# Tuning a helical minibinder against an Oxalobacter glutaredoxin

The target is a glutaredoxin domain-containing protein from Oxalobacter, and the sequence used here may represent just one domain of it.

Target sequence: MKESIEMYVVEGHEACELACRFLESKGIPFKKIVVGVDMNLAVEMWARSGCHTLPQIFIGYDHVGGLPDLLDMAESGELERRVKAD

The binder is a 72-residue minibinder that faces the target with its first two helices and the loop between them.

Starting design: MSEEEERRVREVLAEMRRALERYARLARARGIRPFSPEVVELFYAILKAALPGILSPEVVRRFYELIEEVER

Structure prediction before any mutation:
């Protein structure tokens, strides 16, 4: 099955915007989970990731982490491999 | 601040209280402090996004009072 990328974000948050622009620049589709729309999503983010920082990124069931982790995955070639493997 | 803006602030802070109470309940159940600096920063970012252009020093003060009230 095709893996999905999900990202917890807050509108106007610099690191969130950078992460979104990064994936968009590579043509990689993802779902934004906008925490400010429903503040209970902040609790969901904590429950899924164990983290309170923004953004938090998932590929399928795997917790990637935040912007630094996404960039590391891209630099290693792992991100491209995960996206194309589906 | 207009009546419309004040109504919006009250709505956002009411929703935030509910979310903070849920956080505190879950954190206490795990034996950890509910509002670490990172959690406060997260909810501050949410507040800022929810109240563009109307995040005054008074609203910020009300936010920190809310954190203190729920943490007690």
């Amino acid at each position: 099955m095709k893996e999905s990328i999900e990202m917890y974000v807050v509108e106007g948050h610099e690191a969130c915007e950078l992460a979104c622009r990064f994936l968009e620049s590579k043509g990689i589709p993802f779902k934004k989970i906008v925490v400010g729309v429903d503040m209970n999503l902040a609790v969901e983010m904590w429950a899924r990731s164990g983290c309170h920082t923004l953004p938090q990124i998932f590929i399928g069931y795997d917790h990637v982490g935040g912007l630094p982790d996404l960039l590391d995955m891209a630099e290693s070639g792992e991100l491209e491999r995960r996206v194309k493997a589906d | 601040m207009s009546e419309e803006e004040e109504r919006r602030v009250r709505e956002v802070l009411a929703e935030m209280r509910r979310a903070l109470e849920r956080y505190a309940r879950l954190a206490r159940a795990r034996g950890i402090r509910p509002f670490s600096p990172e959690v406060v920063e997260l909810f501050y970012a949410i507040l800022k996004a929810a109240l563009p252009g109307i995040l005054s020093p008074e609203v910020v003060r009300r936010f920190y009072e809310l954190i203190e009230e729920v943490e007690r």

The site on the target centers on a helical stretch that includes Val35, Gly36, Val37, Met39, Asn40, Ala42, Val43, Met45 and Trp46. Loops add Val10, Glu11 and His13, along with His52, Thr53 and Leu54. All structures and binding effects described here are computed estimates, and experiments would be needed to confirm them.

Each mutant is built on the best design so far, called the current lead, and is compared with it. The starting design is the first to hold that role.

## Where the two helices meet the target

The first mutation, A49L in the binder's second helix, is expected to hurt binding severely. The original Ala49 only grazes the target's Val10 and Glu11, and with leucine in its place the complex can no longer be modelled reliably. A small side chain near the target does not always mark a cavity waiting to be filled. Leucine may simply be too large here, although there is no dependable structure to show a clash.

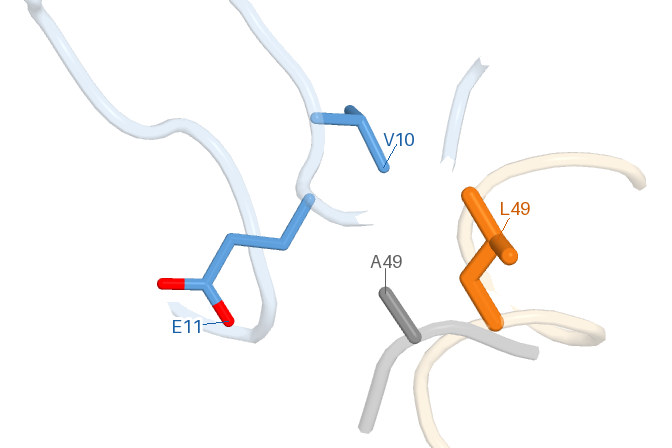
The A49L mutation beside the target's Val10 and Glu11, with the old side chain in gray, the new one in orange and target residues in blue. These views use one predicted model apiece and draw its polar contacts as dashes; the description keeps to bonds found in a majority of the models.

A mutant combining M16F, R22P and A45E is expected to be a weaker binder. In the binder's first helix, Met16 lies against the target's Met39, whereas Phe16 meets Val37. The binder's Glu15 also shifts from Met39 to Val37, losing a backbone hydrogen bond. Pro22 gives up the hydrogen bond from Arg22 to the target's Asn40, and proline tends to disrupt helices. New contacts, including one from the binder's Glu45 to the target's His13, do not compensate. Proline is a plausible culprit, but the three effects cannot be separated.

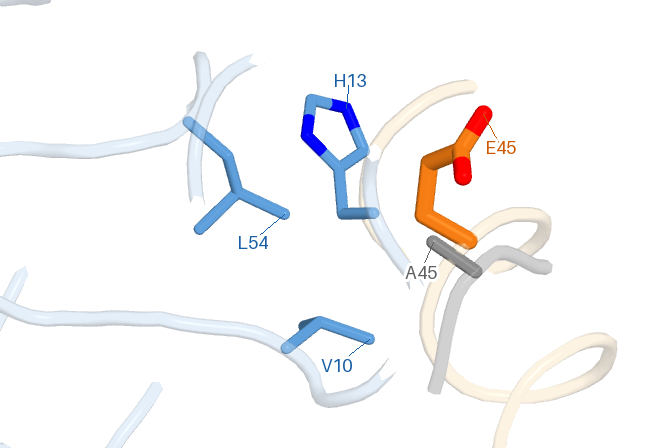
The A45E mutation with the target's Val10, His13 and Leu54.

L26E, in the first helix, is predicted to improve binding. The binder's Leu26 rests against the target's Trp46, while glutamate only brushes that ring and the neighboring Val43. Glutamate suits an exposed helical position, but the contacts do not explain why loosening a hydrophobic pairing should help. This mutant becomes the current lead.

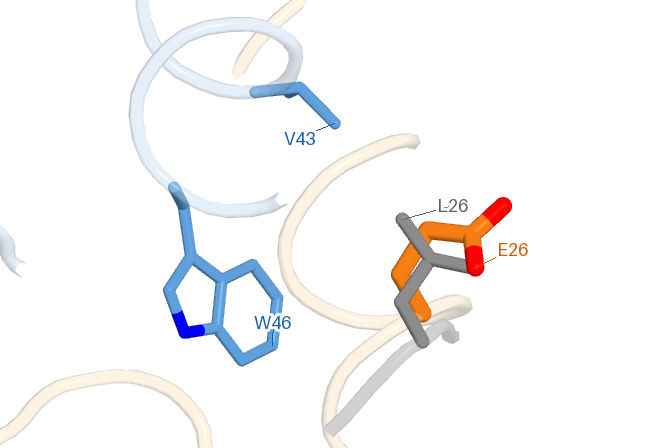
The L26E mutation next to the target's Val43 and Trp46.

With A50E, in the second helix, predicted binding is essentially unchanged. The binder's Ala50 has no consistent partner, and the longer glutamate reaches the target's Gly36. Meanwhile the binder's Phe43 loses touch with the target's Ala42, so the changes may offset one another. The current lead keeps its alanine.

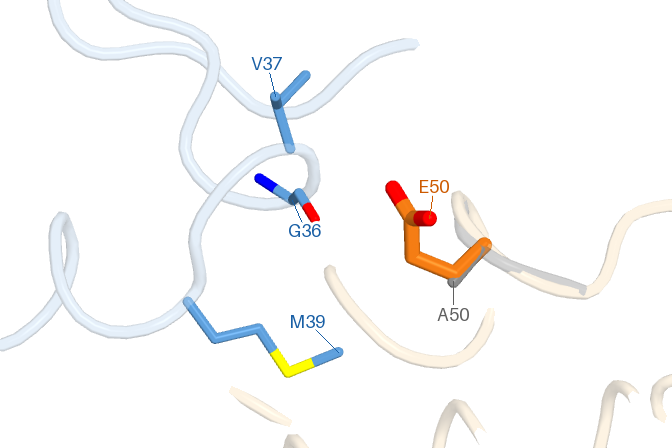
The A50E mutation near the target's Gly36, Val37 and Met39.

A19I brings a predicted gain. The binder's Ala19, in the first helix, touches the target's Met39, and isoleucine keeps that contact while extending to Asn40. Other binder residues settle in as well: Tyr23 against the target's Ala42, Glu26 against Trp46 and Glu38 against Thr53. The larger hydrophobic side chain probably fills spare room beside the methionine and helps seat the binder. Ile19 joins Glu26 in the current lead.

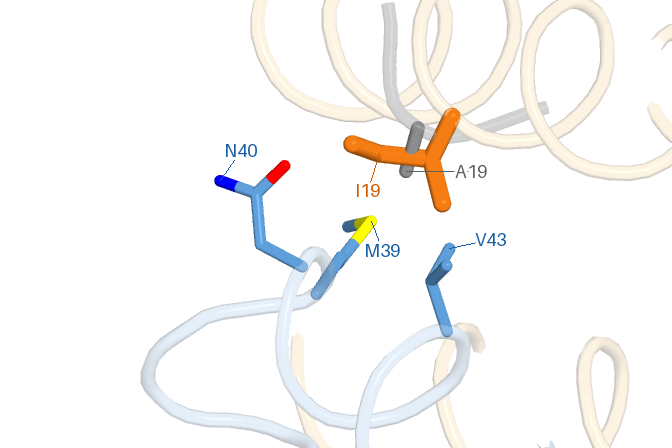
The A19I mutation with the target's Met39, Asn40 and Val43.

## From the target's His52 to its Met39 and Trp46

V39I, in the binder's second helix, is computed to be strongly unfavorable. Valine and isoleucine both sit against the target's His52, so the contacts offer no explanation. Isoleucine is just one carbon larger, which suggests a fit with very little slack. Even a conservative mutation can carry a large predicted cost, and Val39 stays.

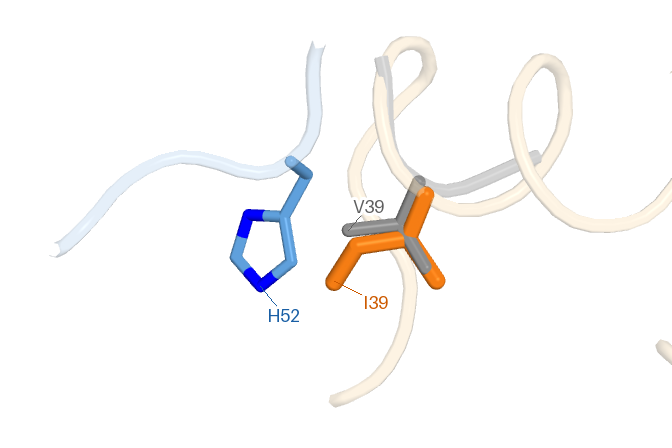
The V39I mutation beside the target's His52.

F43W, one turn along the same helix, is predicted to impair binding. The binder's Phe43 contacts the target's Ala42, and the broader tryptophan ring covers Met39 too. In the first helix, however, the binder's Arg22 and Tyr23 both pull away from the target's Val43, and Tyr23 also leaves Ala42. In this setting, the extra bulk seems to cost more across the interface than it earns locally. The mutant is set aside.

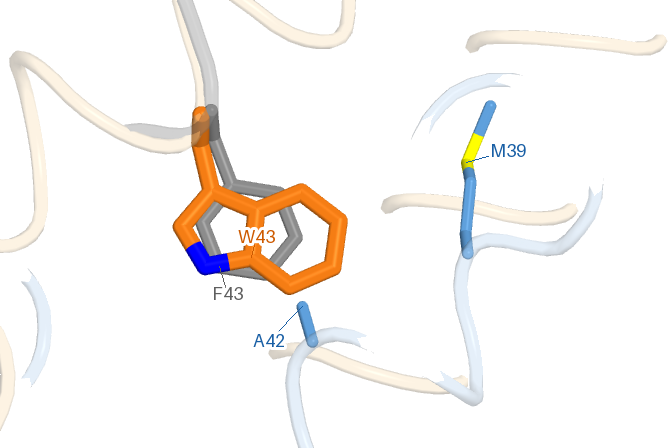
The F43W mutation with the target's Met39 and Ala42.

I32E is expected to make little difference. The binder's Ile32, in the connecting loop, leans on the target's Trp46, and glutamate retains only a glancing contact. This hydrophobic pairing therefore appears to contribute little, and the current lead is unchanged.

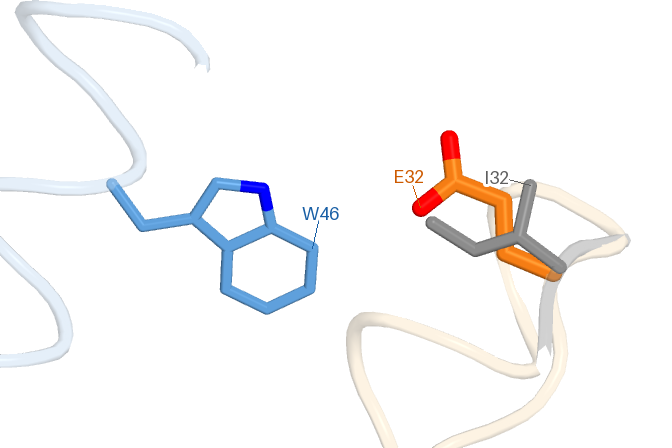
The I32E mutation next to the target's Trp46.

Together, E26L, F43W and A50E yield a predicted gain. The binder's restored Leu26 lies against the target's Trp46, as Glu26 does in the current lead. Its Trp43 again spans the target's Met39 and Ala42, with the same contacts lost from the first helix. Its Glu50 now reaches the target's Met39 as well as Gly36.

The separate results would not have suggested this outcome. F43W alone is computed to be unfavorable, A50E is neutral, and E26L reverses an earlier predicted gain. Those last two positions were tested before Ile19 arrived, so their effects may depend on the surrounding sequence. Perhaps Ile19, Trp43 and Glu50 enclose the target's Met39 better as a group, but no single mutation can take the credit. All three mutations enter the current lead.

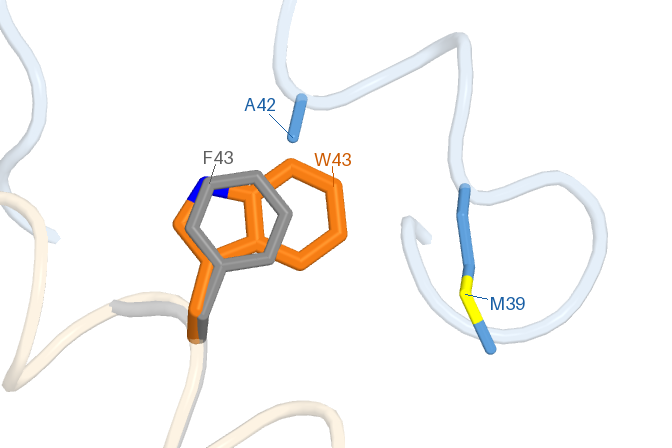
The F43W mutation, as part of the triple mutant, with the target's Met39 and Ala42.

The combination of M16R, Y23K and L42I produces a large predicted loss. No trustworthy bound structure emerges, so only the old contacts can guide the interpretation. The binder's Met16 covers the target's Met39, its Tyr23 lies against Trp46 and His52 and hydrogen bonds to the latter, and its Leu42 nestles among Met45, His52 and Leu54. Arginine and lysine bring charge to largely nonpolar contacts, while isoleucine branches closer to the backbone than leucine does. Any of these could contribute, and none is adopted.

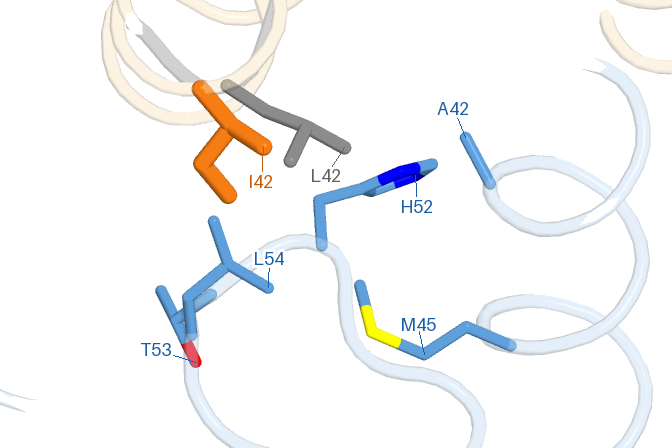
The L42I mutation, overlaid on the current lead's pose, with the target's Ala42, Met45, His52, Thr53 and Leu54.

## Along the first helix and its neighbors

V12I is computed to be roughly neutral. Either side chain at this binder position only skims the target's Met39. The binder's Glu15 gains contact with that methionine while its Glu50 loses it. The position seems peripheral enough to tolerate an extra carbon, and the current lead retains Val12.

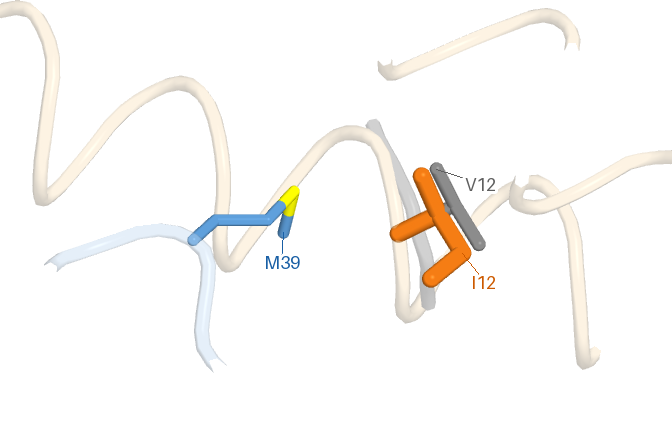
The V12I mutation near the target's Met39.

The A27Y mutant is expected to be a much weaker binder. The binder's Ala27 is only just within reach of the target's Trp46, whereas tyrosine presses against Trp46 and His52 and forms a hydrogen bond with the histidine. That looks attractive until the neighbors are examined. The binder's Tyr23 loses its packing against the target's His52 and picks up Val43, and its Arg30 loses Trp46. The new ring probably crowds side chains that already serve this patch well, so Ala27 remains.

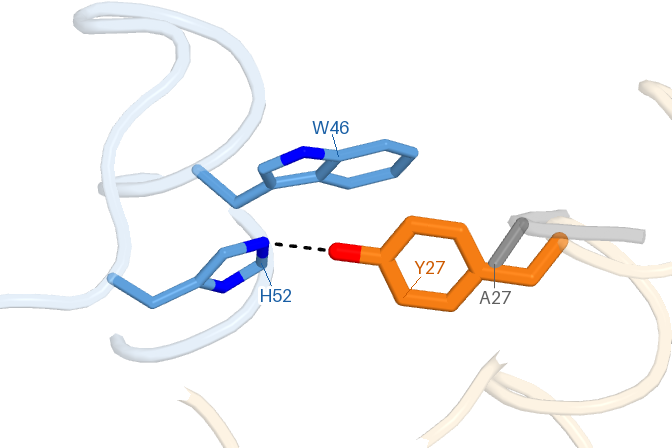
The A27Y mutation with the target's Trp46 and His52.

Making R18E, L26V and I46L at once is expected to hurt binding. At binder position 18, glutamate drops arginine's faint contact with the target's Asn40. The binder's Val26 still meets the target's Trp46, and its Leu46 adds the target's Val10 to the existing contacts with Val35 and Met39. Elsewhere, the binder's Leu42 parts from the target's Met45 and its Glu50 from Met39. The binder's Glu15 gains contact with Met39 but also approaches the target's Asp38, pairing two negative charges. This mutant alone cannot show which mutation matters, and it is not kept.

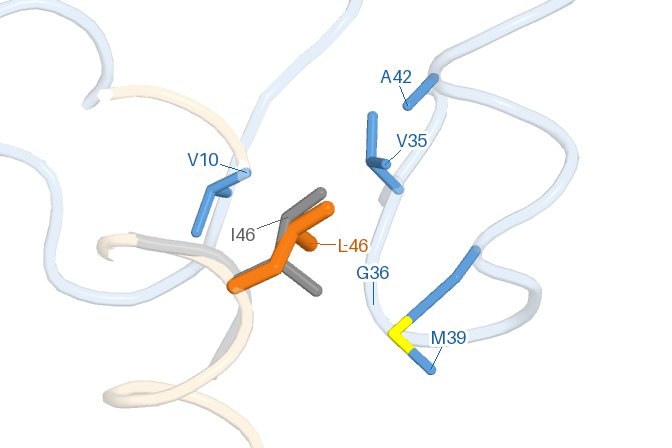
The I46L mutation with the target's Val10, Val35, Gly36, Met39 and Ala42.

L26V on its own is also computed to be unfavorable, so it could account for the preceding result. Valine maintains contact with the target's Trp46, but it is shorter than leucine and less comfortable in a helix. The binder's Glu15 again moves close to the target's Asp38, hinting at a shift that brings some repulsion. Given the earlier predicted gain with glutamate at position 26, helix preference may matter more here than hydrophobicity alone. Leu26 is retained.

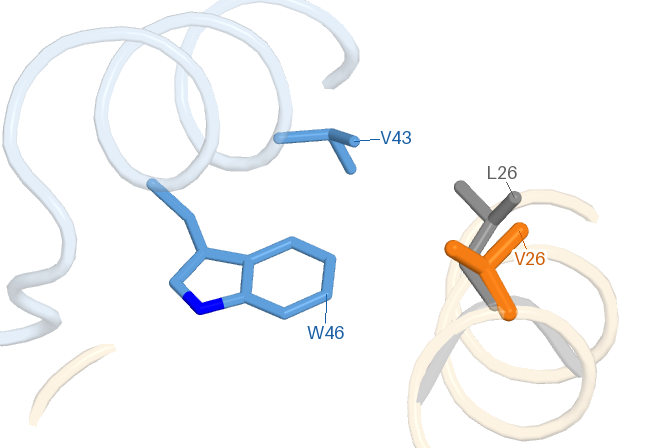
The L26V mutation beside the target's Val43 and Trp46.

## The target's Thr53 and Ala42

A mutant carrying E15T, R18K and E38N shows no clear change in predicted binding. The binder's Glu15 and Arg18 have only marginal contacts around the target's Met39 and Asn40. Thr15 still grazes Met39, and Lys18 has no regular partner. In the binder's second helix, Asn38 meets the target's Thr53 just as Glu38 does, suggesting that this contact needs no charge. The set is tolerated but does not replace the current lead.

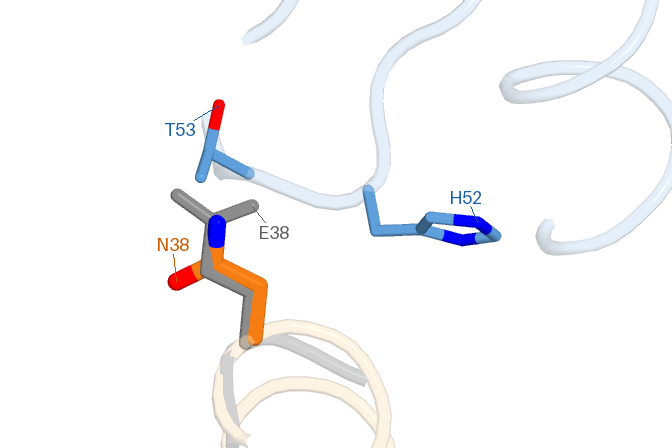
The E38N mutation next to the target's His52 and Thr53.

W43S is predicted to impair binding dramatically. The binder's Trp43 covers the target's Met39 and Ala42, and with serine the model no longer finds a convincing binding arrangement. A small polar side chain probably leaves a gap where a ring used to be, and it may also loosen the binder's own core. Both phenylalanine and tryptophan support a modelled complex, which points to a need for hydrophobic bulk. Trp43 stays.

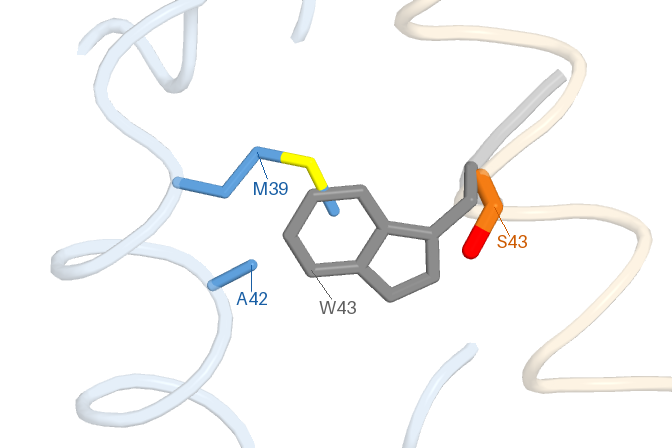
The W43S mutation with the target's Met39 and Ala42.

## The whole interface

The best design overall is the one formed by adding E26L, F43W and A50E to the Ile19 lead. Because position 26 returns to leucine, it differs from the start only by A19I, F43W and A50E. It is expected to be a much stronger binder than the starting design, and its interface is modelled with confidence.

Final design: MSEEEERRVREVLAEMRRILERYARLARARGIRPFSPEVVELWYAILKAELPGILSPEVVRRFYELIEEVER

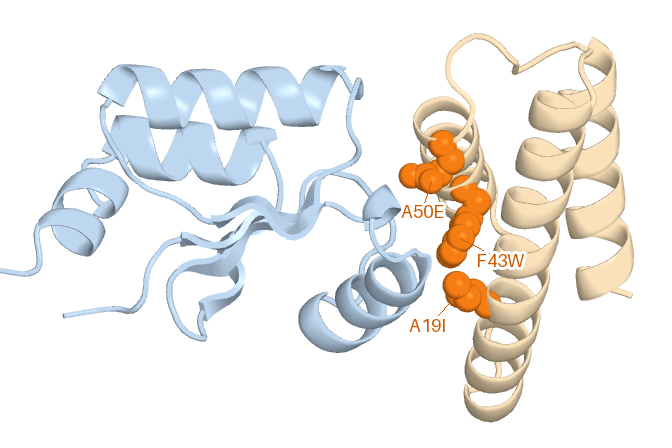
The final complex, with the target in pale blue, the binder in pale orange and the side chains that differ from the start as orange spheres.

The predictions favor a binder that surrounds the target's Met39 with nonpolar surface, supplied here by Met16, Ile19, Trp43 and Ile46, with Glu50 at the edge. Binder position 19 does better with isoleucine than alanine. Position 43 calls for a large hydrophobic ring, with tryptophan favored only in the company of Leu26 and Glu50. The binder's Arg22 adds a hydrogen bond to the target's Asn40, though its contribution is never isolated.

Around the target's Trp46 and His52, the favored arrangement has the binder's Tyr23 providing both a ring and a hydrogen bond, supported by Leu26, Arg30, Val39 and Leu42. Position 26 appears to suit helix-friendly leucine or glutamate, depending on context. Binder positions 12, 15, 18, 32 and 38 tolerate the changes in the neutral mutants.

The predictions argue against extra bulk at binder positions 27, 39 and 49, valine at 26 and a small polar residue at 43. They also favor judging each new contact by what it displaces, since several mutants gain contacts and still lose predicted affinity.